# Mutating a nanobody against an MqsR family toxin

The starting design is a 125-residue nanobody that sits with CDR2 and CDR3 against its target, a type II toxin-antitoxin system MqsR family toxin from Xanthomonadales. All structures and binding outcomes here are computational predictions, and none comes from an assay.

Target sequence: MVTQPPERKADADYSLTRVHELANRESVHYAGTRVQVDVANLGYGLEEICACLSSLRPTDFSHAERYTPRGPWHDVYKLAWGLPGRAPDDLYVKFRMDDDVLVIELCSFHQHR

Starting nanobody: QVQLQESGGGLVQAGGSLRLSCAASGRTSNIYVMGWFRKAPGKEREFVAAILWSFSRTYYADSVKGRFAFSRDNAKNTVYLQMNSLKPEDTAVYYCVAEEFSGVRAFFGDEPAYWGQGTQVTVSS

Structure prediction before any mutation:
Amino acid sequence: MVTQPPERKADADYSLTRVHELANRESVHYAGTRVQVDVANLGYGLEEICACLSSLRPTDFSHAERYTPRGPWHDVYKLAWGLPGRAPDDLYVKFRMDDDVLVIELCSFHQHR
Amino acid sequence: QVQLQESGGGLVQAGGSLRLSCAASGRTSNIYVMGWFRKAPGKEREFVAAILWSFSRTYYADSVKGRFAFSRDNAKNTVYLQMNSLKPEDTAVYYCVAEEFSGVRAFFGDEPAYWGQGTQVTVSS
């Protein structure tokens, strides 16, 4: 199958106000096994994920992307973030929101390269 | 550049409660995170709790989860630590701490930038 590059845009598709609200209520789901493994390999759990998401600022935003013409947008953030007493991780964070359930679907959460 | 003033420490029996306060003054607009550390005799300082200043997200050490509650009063630049179900092992000097926002968001890094003077909490059996 020939893959096409994802469509990109320079503006976030999801409000950070809403992202912070959902993260504070722990309304965050892993979109798949890969992101769950990546989070665990960092030594993080849901509490750390929610703390990180609730700290996102507009200046952390990189781009939004989608993989099909009518598919959901995914917002991408890049930031240095860490736990007490540890050096921060340089993170790549990608998510989408479920329109009807109002949940953050976490798609990527790993060291940025 | 930021000054922190704790209050609310004291002597309490096991199972009791205390509420610590920390008022921040000075250039508080740059505060990224505020929190509490404690130092008991013969032990290293340990993290107790933190709040992301711009958001309602709180974080607790495992030893205090479910017993301590962190809150703030936006109008007064003040944070509170409600300590319930206190145990003798909670006896320590409690320090309010703060870290300024930078390009790096590590909770308190190697050493918090600002410390209060400390307030003694003593829990008797």

Numbering runs sequentially along each chain, and residues belong to the nanobody unless labelled as the target's.

In CDR2, Tyr59 hydrogen-bonds to target Glu48 and rests on target Leu83 and Pro84. Framework Phe47 and CDR3 Phe107 also meet that proline, while Ala106 lies against target Pro88. Arg105 forms a salt bridge with target Asp60 and lies on target Trp81, close to the like charge of target Arg57.

Each mutant is built from and compared with the incumbent, the best design so far.

## Phe55Asn/Tyr59Asn/Phe107Tyr

Q: What happens when two CDR2 rings become amides and Phe107 gains a hydroxyl?

A: Predicted binding is greatly reduced, and no reliable pose emerges. Asparagine is probably too short to replace Tyr59 against target Glu48 and Pro84.

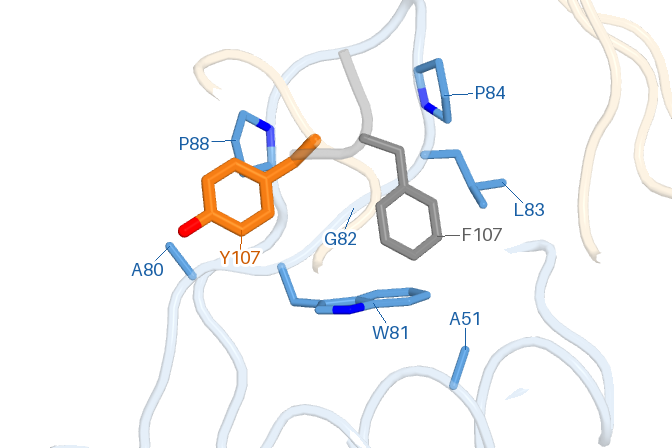
Phe107Tyr near target Trp81 and Pro84, with old side chains gray, new ones orange and target residues blue. Each close-up shows one of several predicted models, with close polar atoms joined by dashes; some don't hold up in repeat predictions, and the text doesn't count them.

## Phe55Tyr/Ser56Gln/Phe101Gln/Arg105Met

Q: How do more polar side chains and an uncharged position 105 fare?

A: This mutant is far inferior by the score, with an uncertain pose. Methionine cannot keep the salt bridge to target Asp60, though the other mutations may contribute.

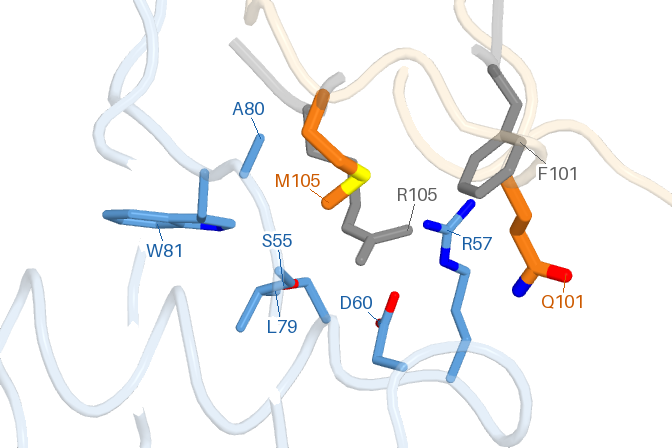
Arg105Met and Phe101Gln near target Arg57, Asp60 and Trp81.

## Leu52Lys/Phe107Leu/Gly109Leu

Q: What comes of a lysine in CDR2 and two leucines in CDR3?

A: The predicted effect is strongly negative, and the placement is unresolved. Lysine puts a charge beside nonpolar target Ala51, while Phe107Leu removes a ring from target Pro84.

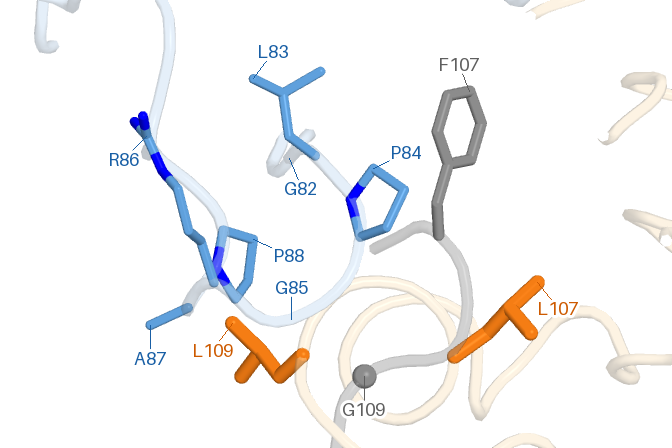
Phe107Leu and Gly109Leu by target Pro84 and Gly85.

## Tyr32Ser/Arg57Met/Tyr59Met

Q: How do a smaller CDR1 residue and two CDR2 methionines compare?

A: They are expected to reduce affinity sharply, leaving no dependable pose. Tyr32 and Arg57 only graze the target, so losing Tyr59's hydrogen bond to target Glu48 is a plausible cause.

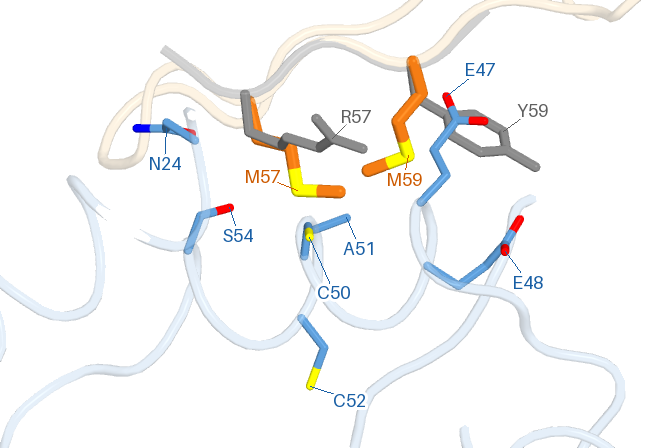
Arg57Met and Tyr59Met near target Glu47 and Glu48.

## Leu52Thr/Phe55Gln/Arg105Phe

Q: What if CDR2 grows more polar and position 105 aromatic?

A: Predicted binding is much reduced, with no settled pose. Phenylalanine might lie on target Trp81, but it offers target Asp60 no charge.

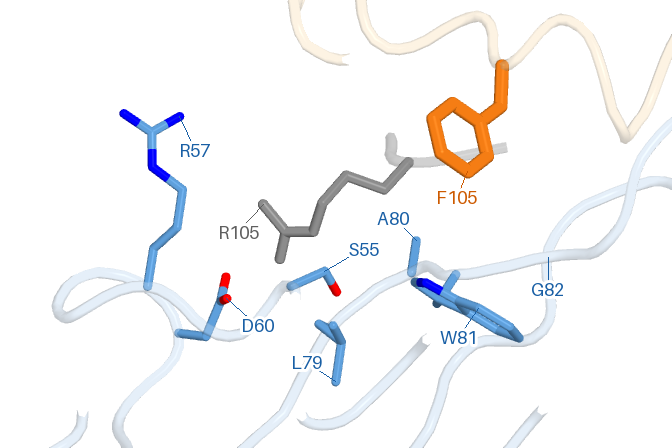
Arg105Phe near target Asp60 and Trp81.

## Leu52His/Phe55Ser/Arg105Lys/Ala106Met

Q: How does lysine at 105 do alongside three other mutations?

A: By the score, the mutant is far inferior, and its pose is unclear. Keeping the charge is insufficient in this combination, which also makes CDR2 more polar and adds bulk beside target Pro88.

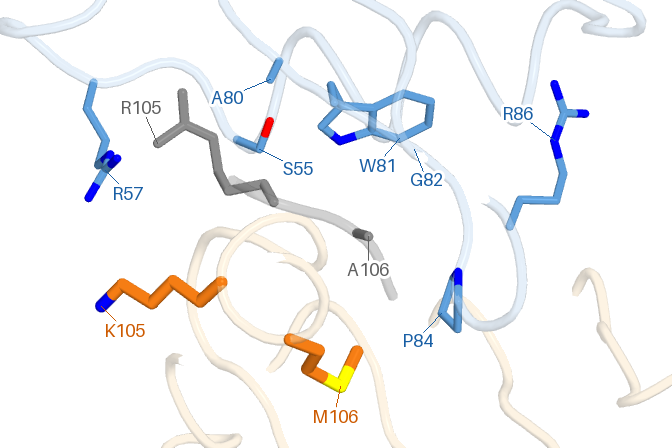
Arg105Lys and Ala106Met near target Arg57 and Trp81.

## Arg57Trp/Phe101Trp/Ala106Met/Gly109Arg

Q: What follows from enlarging four residues?

A: The predicted effect is heavily negative, without a credible pose. Only Ala106 has a firm contact beforehand, with target Pro88. Crowding is possible, but the contacts identify no cause.

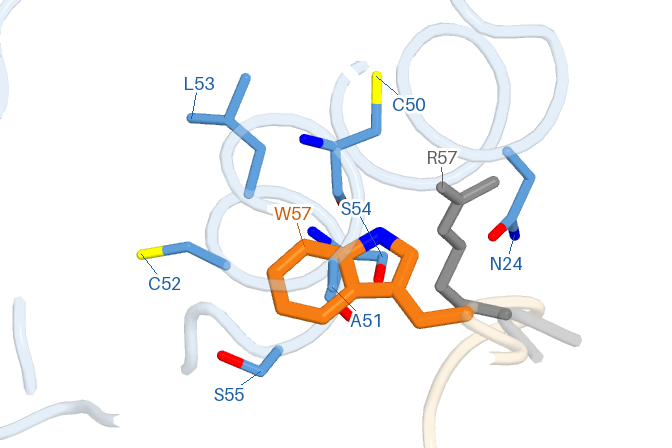
Arg57Trp near target Cys50 and Ala51.

## Ser56Gly/Thr58Leu/Ala106Asn/Phe107Leu

Q: What happens when 106 and 107 change along with two noncontacting CDR2 residues?

A: Predicted binding is reduced, and the placement is doubtful. A polar amide and a leucine may fit target Pro88 and Pro84 less well than the original methyl and flat ring.

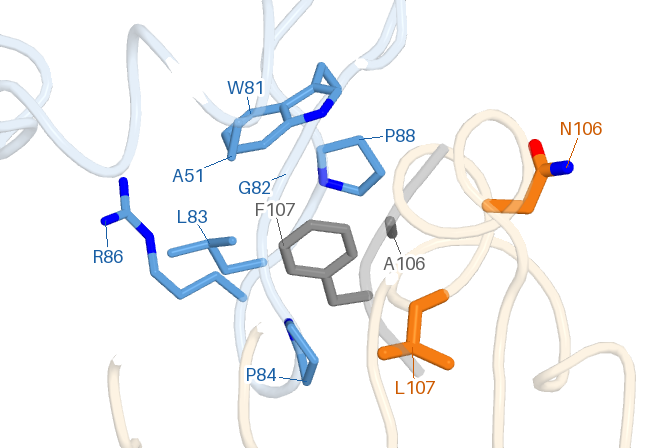
Phe107Leu and Ala106Asn near target Pro84 and Pro88.

## Phe55Tyr/Ser56Leu/Phe107Thr

Q: How does threonine at 107 fare with a bulkier CDR2?

A: The combination is expected to reduce affinity and yields no reliable pose. Threonine offers target Pro84 less nonpolar surface than phenylalanine, which may account for part of the loss.

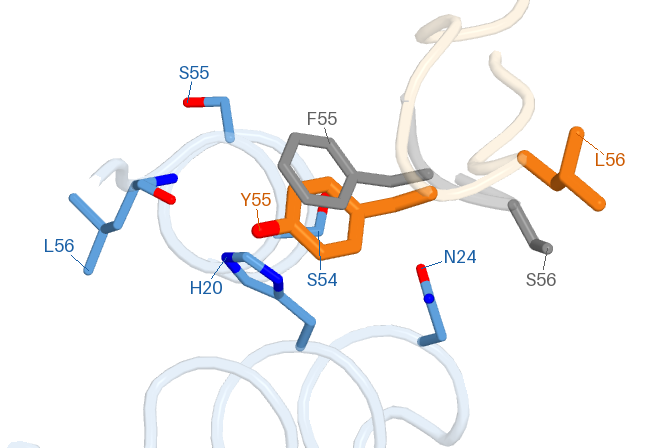
Phe55Tyr and Ser56Leu near target Asn24 and Ser54.

## Phe55Ala/Arg57Gln/Phe101Leu/Phe107Pro

Q: What results from replacing three phenylalanines and an arginine?

A: This mutant is much inferior by the score, its pose undetermined. Of the four, only Phe107 sits firmly on the target, and proline both removes its aromatic ring and constrains the backbone.

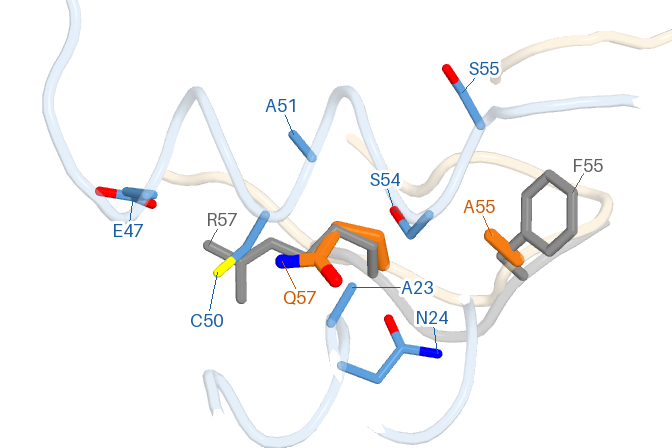
Arg57Gln and Phe55Ala near target Glu47 and Ser54.

## Leu52Phe/Phe55Pro/Arg57Lys/Gly103Ser

Q: What if CDR2 gains a ring at 52 and a proline at 55, with two subtler mutations?

A: Predicted binding is sharply reduced, with no trustworthy pose. These positions touch the target lightly at most, so contacts explain little. Proline may distort CDR2, or serine may strain CDR3.

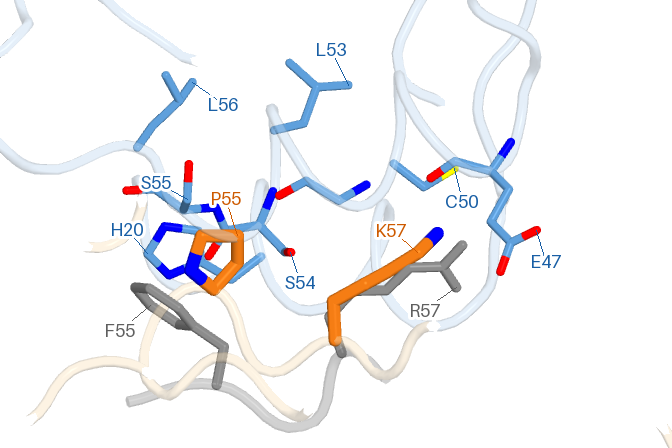
Phe55Pro and Arg57Lys near target Glu47 and Ser54.

## Tyr32Phe/Tyr59Arg/Arg105Tyr

Q: How does swapping tyrosine and arginine fare, with one hydroxyl fewer in CDR1?

A: The predicted effect is strongly negative, and the pose is uncertain. Arg59 could in principle pair with target Glu48, but the swap removes both a ring from target Pro84 and the charge facing target Asp60.

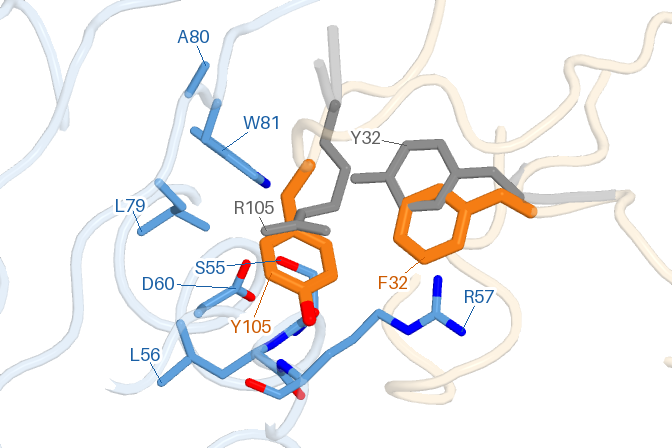
Arg105Tyr and Tyr32Phe near target Ser55, Asp60 and Trp81.

## Tyr32Trp/Leu52Ile/Phe55Leu/Arg57Thr

Q: What comes of reshaping four lightly touching residues?

A: A large reduction in affinity is expected, and no pose stands out. The old contacts, including Tyr32's brush with target Ser55 and Trp81, are too faint to explain it.

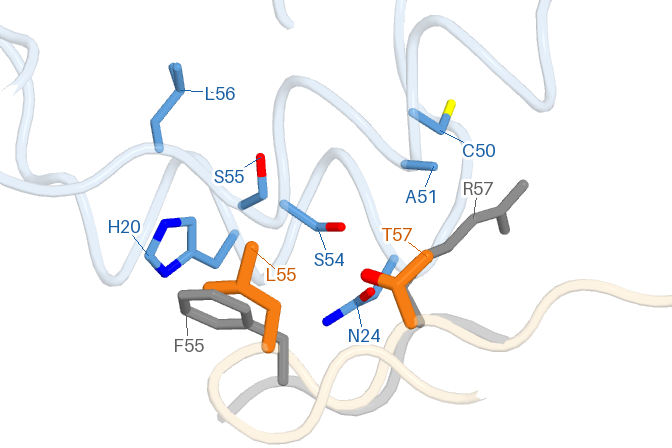
Phe55Leu and Arg57Thr near target Ala51 and Ser54.

## Tyr32Met/Ser56Gln/Arg57Asn/Ala106Leu

Q: How do two CDR2 amides do with aliphatic residues at 32 and 106?

A: Predicted binding is essentially unchanged, so the starting design remains the incumbent. The pose shifts: Met32 meets target Ser54, Gln56 grazes target Glu47, and Asn57 lies against that glutamate while hydrogen-bonding to target Glu48. Leu106 rests on target Trp81, and Phe108 reaches target Pro88, where Ala106 sat. Arg105 loses its salt bridge, so the gains and losses may cancel.

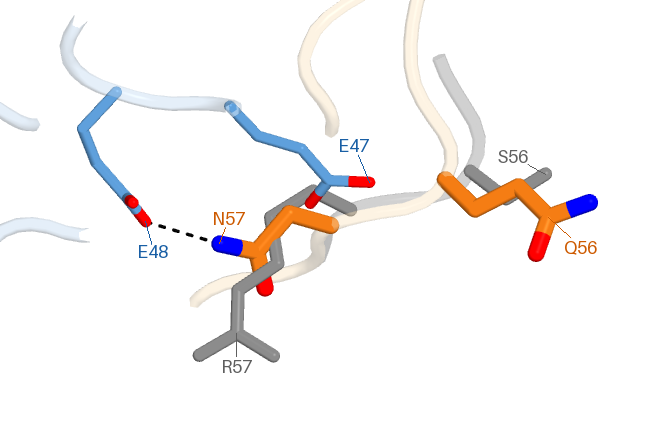
Arg57Asn and Ser56Gln near target Glu47 and Glu48.

## Leu52Phe/Arg105Val/Ala106Leu

Q: What happens with nonpolar replacements at 52, 105 and 106?

A: The mutant is far inferior by the score and lacks a dependable pose. Valine has neither the charge for target Asp60 nor arginine's long reach along target Trp81.

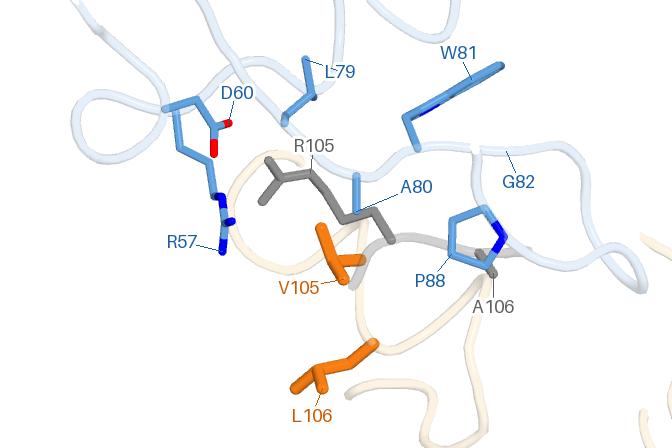
Arg105Val and Ala106Leu near target Asp60, Trp81 and Pro88.

## Phe55Asp/Ser56Asn/Arg57Thr

Q: What does a more acidic CDR2 tip do?

A: Its predicted effect is severely negative, with the placement unresolved. Adding an acid and removing a base near target Glu47 may create repulsion.

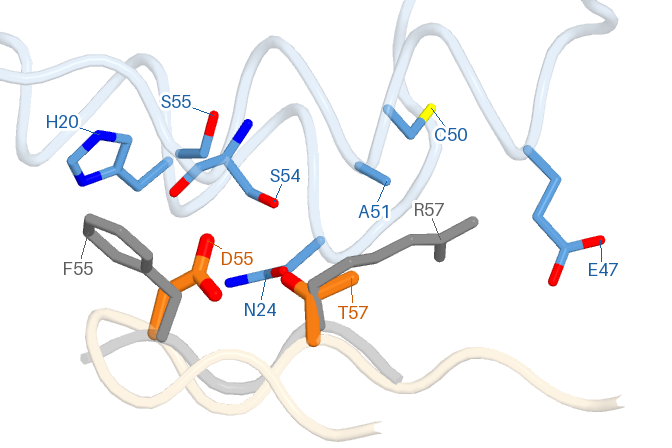
Arg57Thr and Phe55Asp near target Glu47 and Ser54.

## Leu52Phe/Thr58Ala/Asp110Glu

Q: How does phenylalanine at 52 fare with mutations at two noncontacting positions?

A: Predicted binding is greatly improved, and all three mutations pass into a new incumbent. Leu52 only grazed target Ala51, whereas Phe52 nestles against target Ala51, Trp81 and Pro84, a nonpolar patch suited to a broad ring. Ser56 and the backbone of Arg57 gain hydrogen bonds to target Glu47.

Ala58 and Glu110 make no lasting target contact, so Phe52 is the likeliest contributor, though it is not tested alone. Both earlier mutants carrying it score poorly, perhaps because they also replace Phe55 or Arg105.

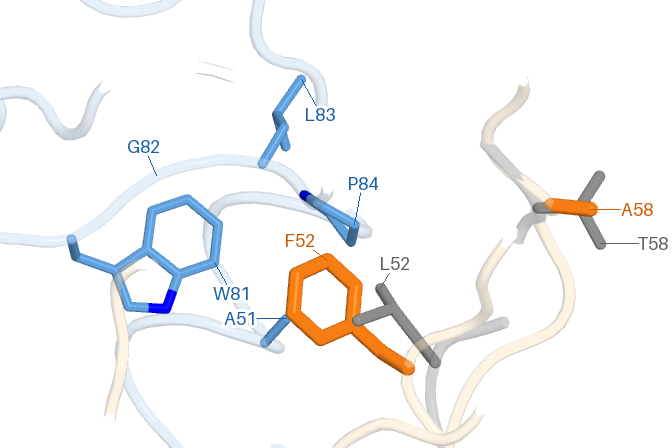
Leu52Phe and Thr58Ala, shown with target Ala51, Trp81 and Pro84.

## Asn30Ser/Glu100Asp/Phe108Leu/Gly109Pro

Q: What follows from three smaller side chains and a CDR3 proline?

A: They are expected to enhance affinity, and all four are carried forward. Phe108 lay on target Arg86 and Ala87, while Leu108 sits against target Gly85 and Arg86. Phe107 gains a backbone-to-backbone hydrogen bond with target Gly85, although Phe55 loses contact with target Glu47.

Ser30, Asp100 and Pro109, like their predecessors, have no steady target contact. Proline may brace CDR3 while leucine lets it settle against the target loop, but their effects cannot be separated.

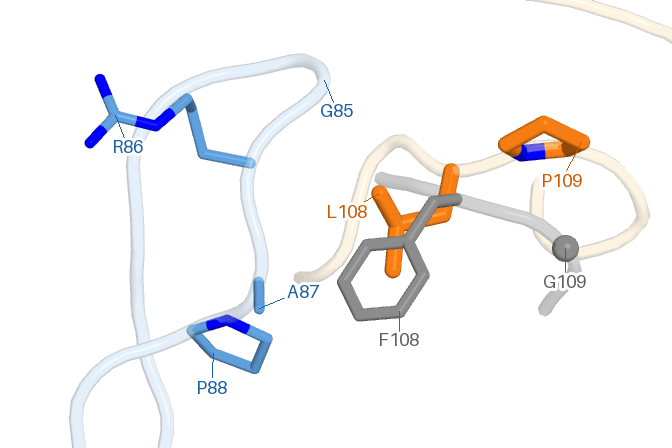
Phe108Leu and Gly109Pro near target Gly85, Arg86 and Ala87.

## Phe52Ile/Phe55Ile/Ser102Trp

Q: What if two CDR2 rings become isoleucines and CDR3 gains a tryptophan?

A: Predicted binding is much reduced, and the incumbent stays. Ile52 keeps target Trp81 and Pro84 but loses target Ala51. Phe55 covered target Asn24, Glu26, Cys50 and Ala51, whereas Ile55 keeps only the alanine and moves toward target Glu47 and Glu48. Trp102, like serine, merely brushes target Arg57.

Ser56 gains a backbone hydrogen bond to target Glu47 as Arg57 loses one, and Phe101 replaces Tyr32 against target Ser55. Tyr59 no longer rests against target Glu48. The branched side chains probably fill this surface less well than rings.

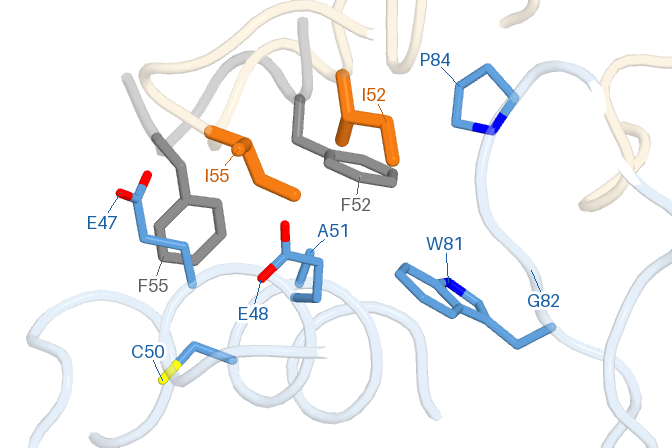
Phe55Ile and Phe52Ile near target Ala51, Trp81 and Pro84.

## What this target wants

The best design overall carries Asn30Ser/Leu52Phe/Thr58Ala/Glu100Asp/Phe108Leu/Gly109Pro/Asp110Glu. It is far superior to the start by the score, and its interface is predicted with confidence.

Final nanobody: QVQLQESGGGLVQAGGSLRLSCAASGRTSSIYVMGWFRKAPGKEREFVAAIFWSFSRAYYADSVKGRFAFSRDNAKNTVYLQMNSLKPEDTAVYYCVAEDFSGVRAFLPEEPAYWGQGTQVTVSS

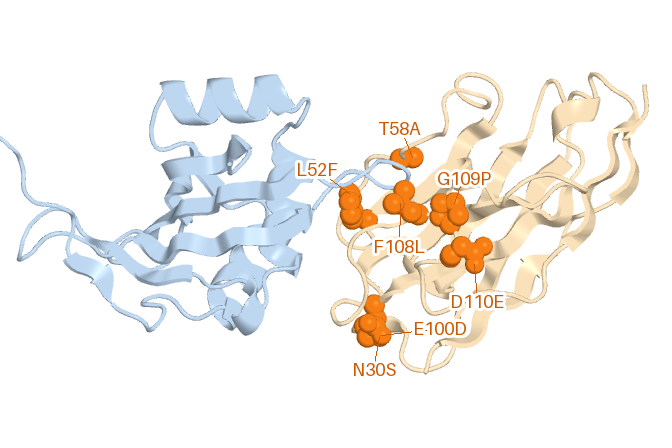
The whole final complex, with the target pale blue, the nanobody pale orange and side chains that differ from the start as orange spheres.

The predictions favor aromatic cover for the target's nonpolar surface. Phe52 spans target Ala51, Trp81 and Pro84, with Phe47, Tyr59 and Phe107 also surrounding that proline. Phe55 covers target Cys50 and Ala51, while Tyr32 hydrogen-bonds to target Trp81 and the backbone of target Ala51.

They also favor donors and positive charge opposite the target's acids: Ser56 for target Glu47, Arg57 and Tyr59 for target Glu48, and Arg105 for target Asp60. In CDR3, a small Ala106 fits target Pro88 and Leu108 fits target Gly85 and Arg86. The backbones of Phe101 and Gly103 bond to target Arg57, and that of Phe107 to target Gly85.

The predictions argue against replacing Phe55, Tyr59, Arg105 or Phe107, shrinking Phe52, or making the CDR2 tip acidic. Since every mutant changes several residues at once, each of these preferences remains an inference.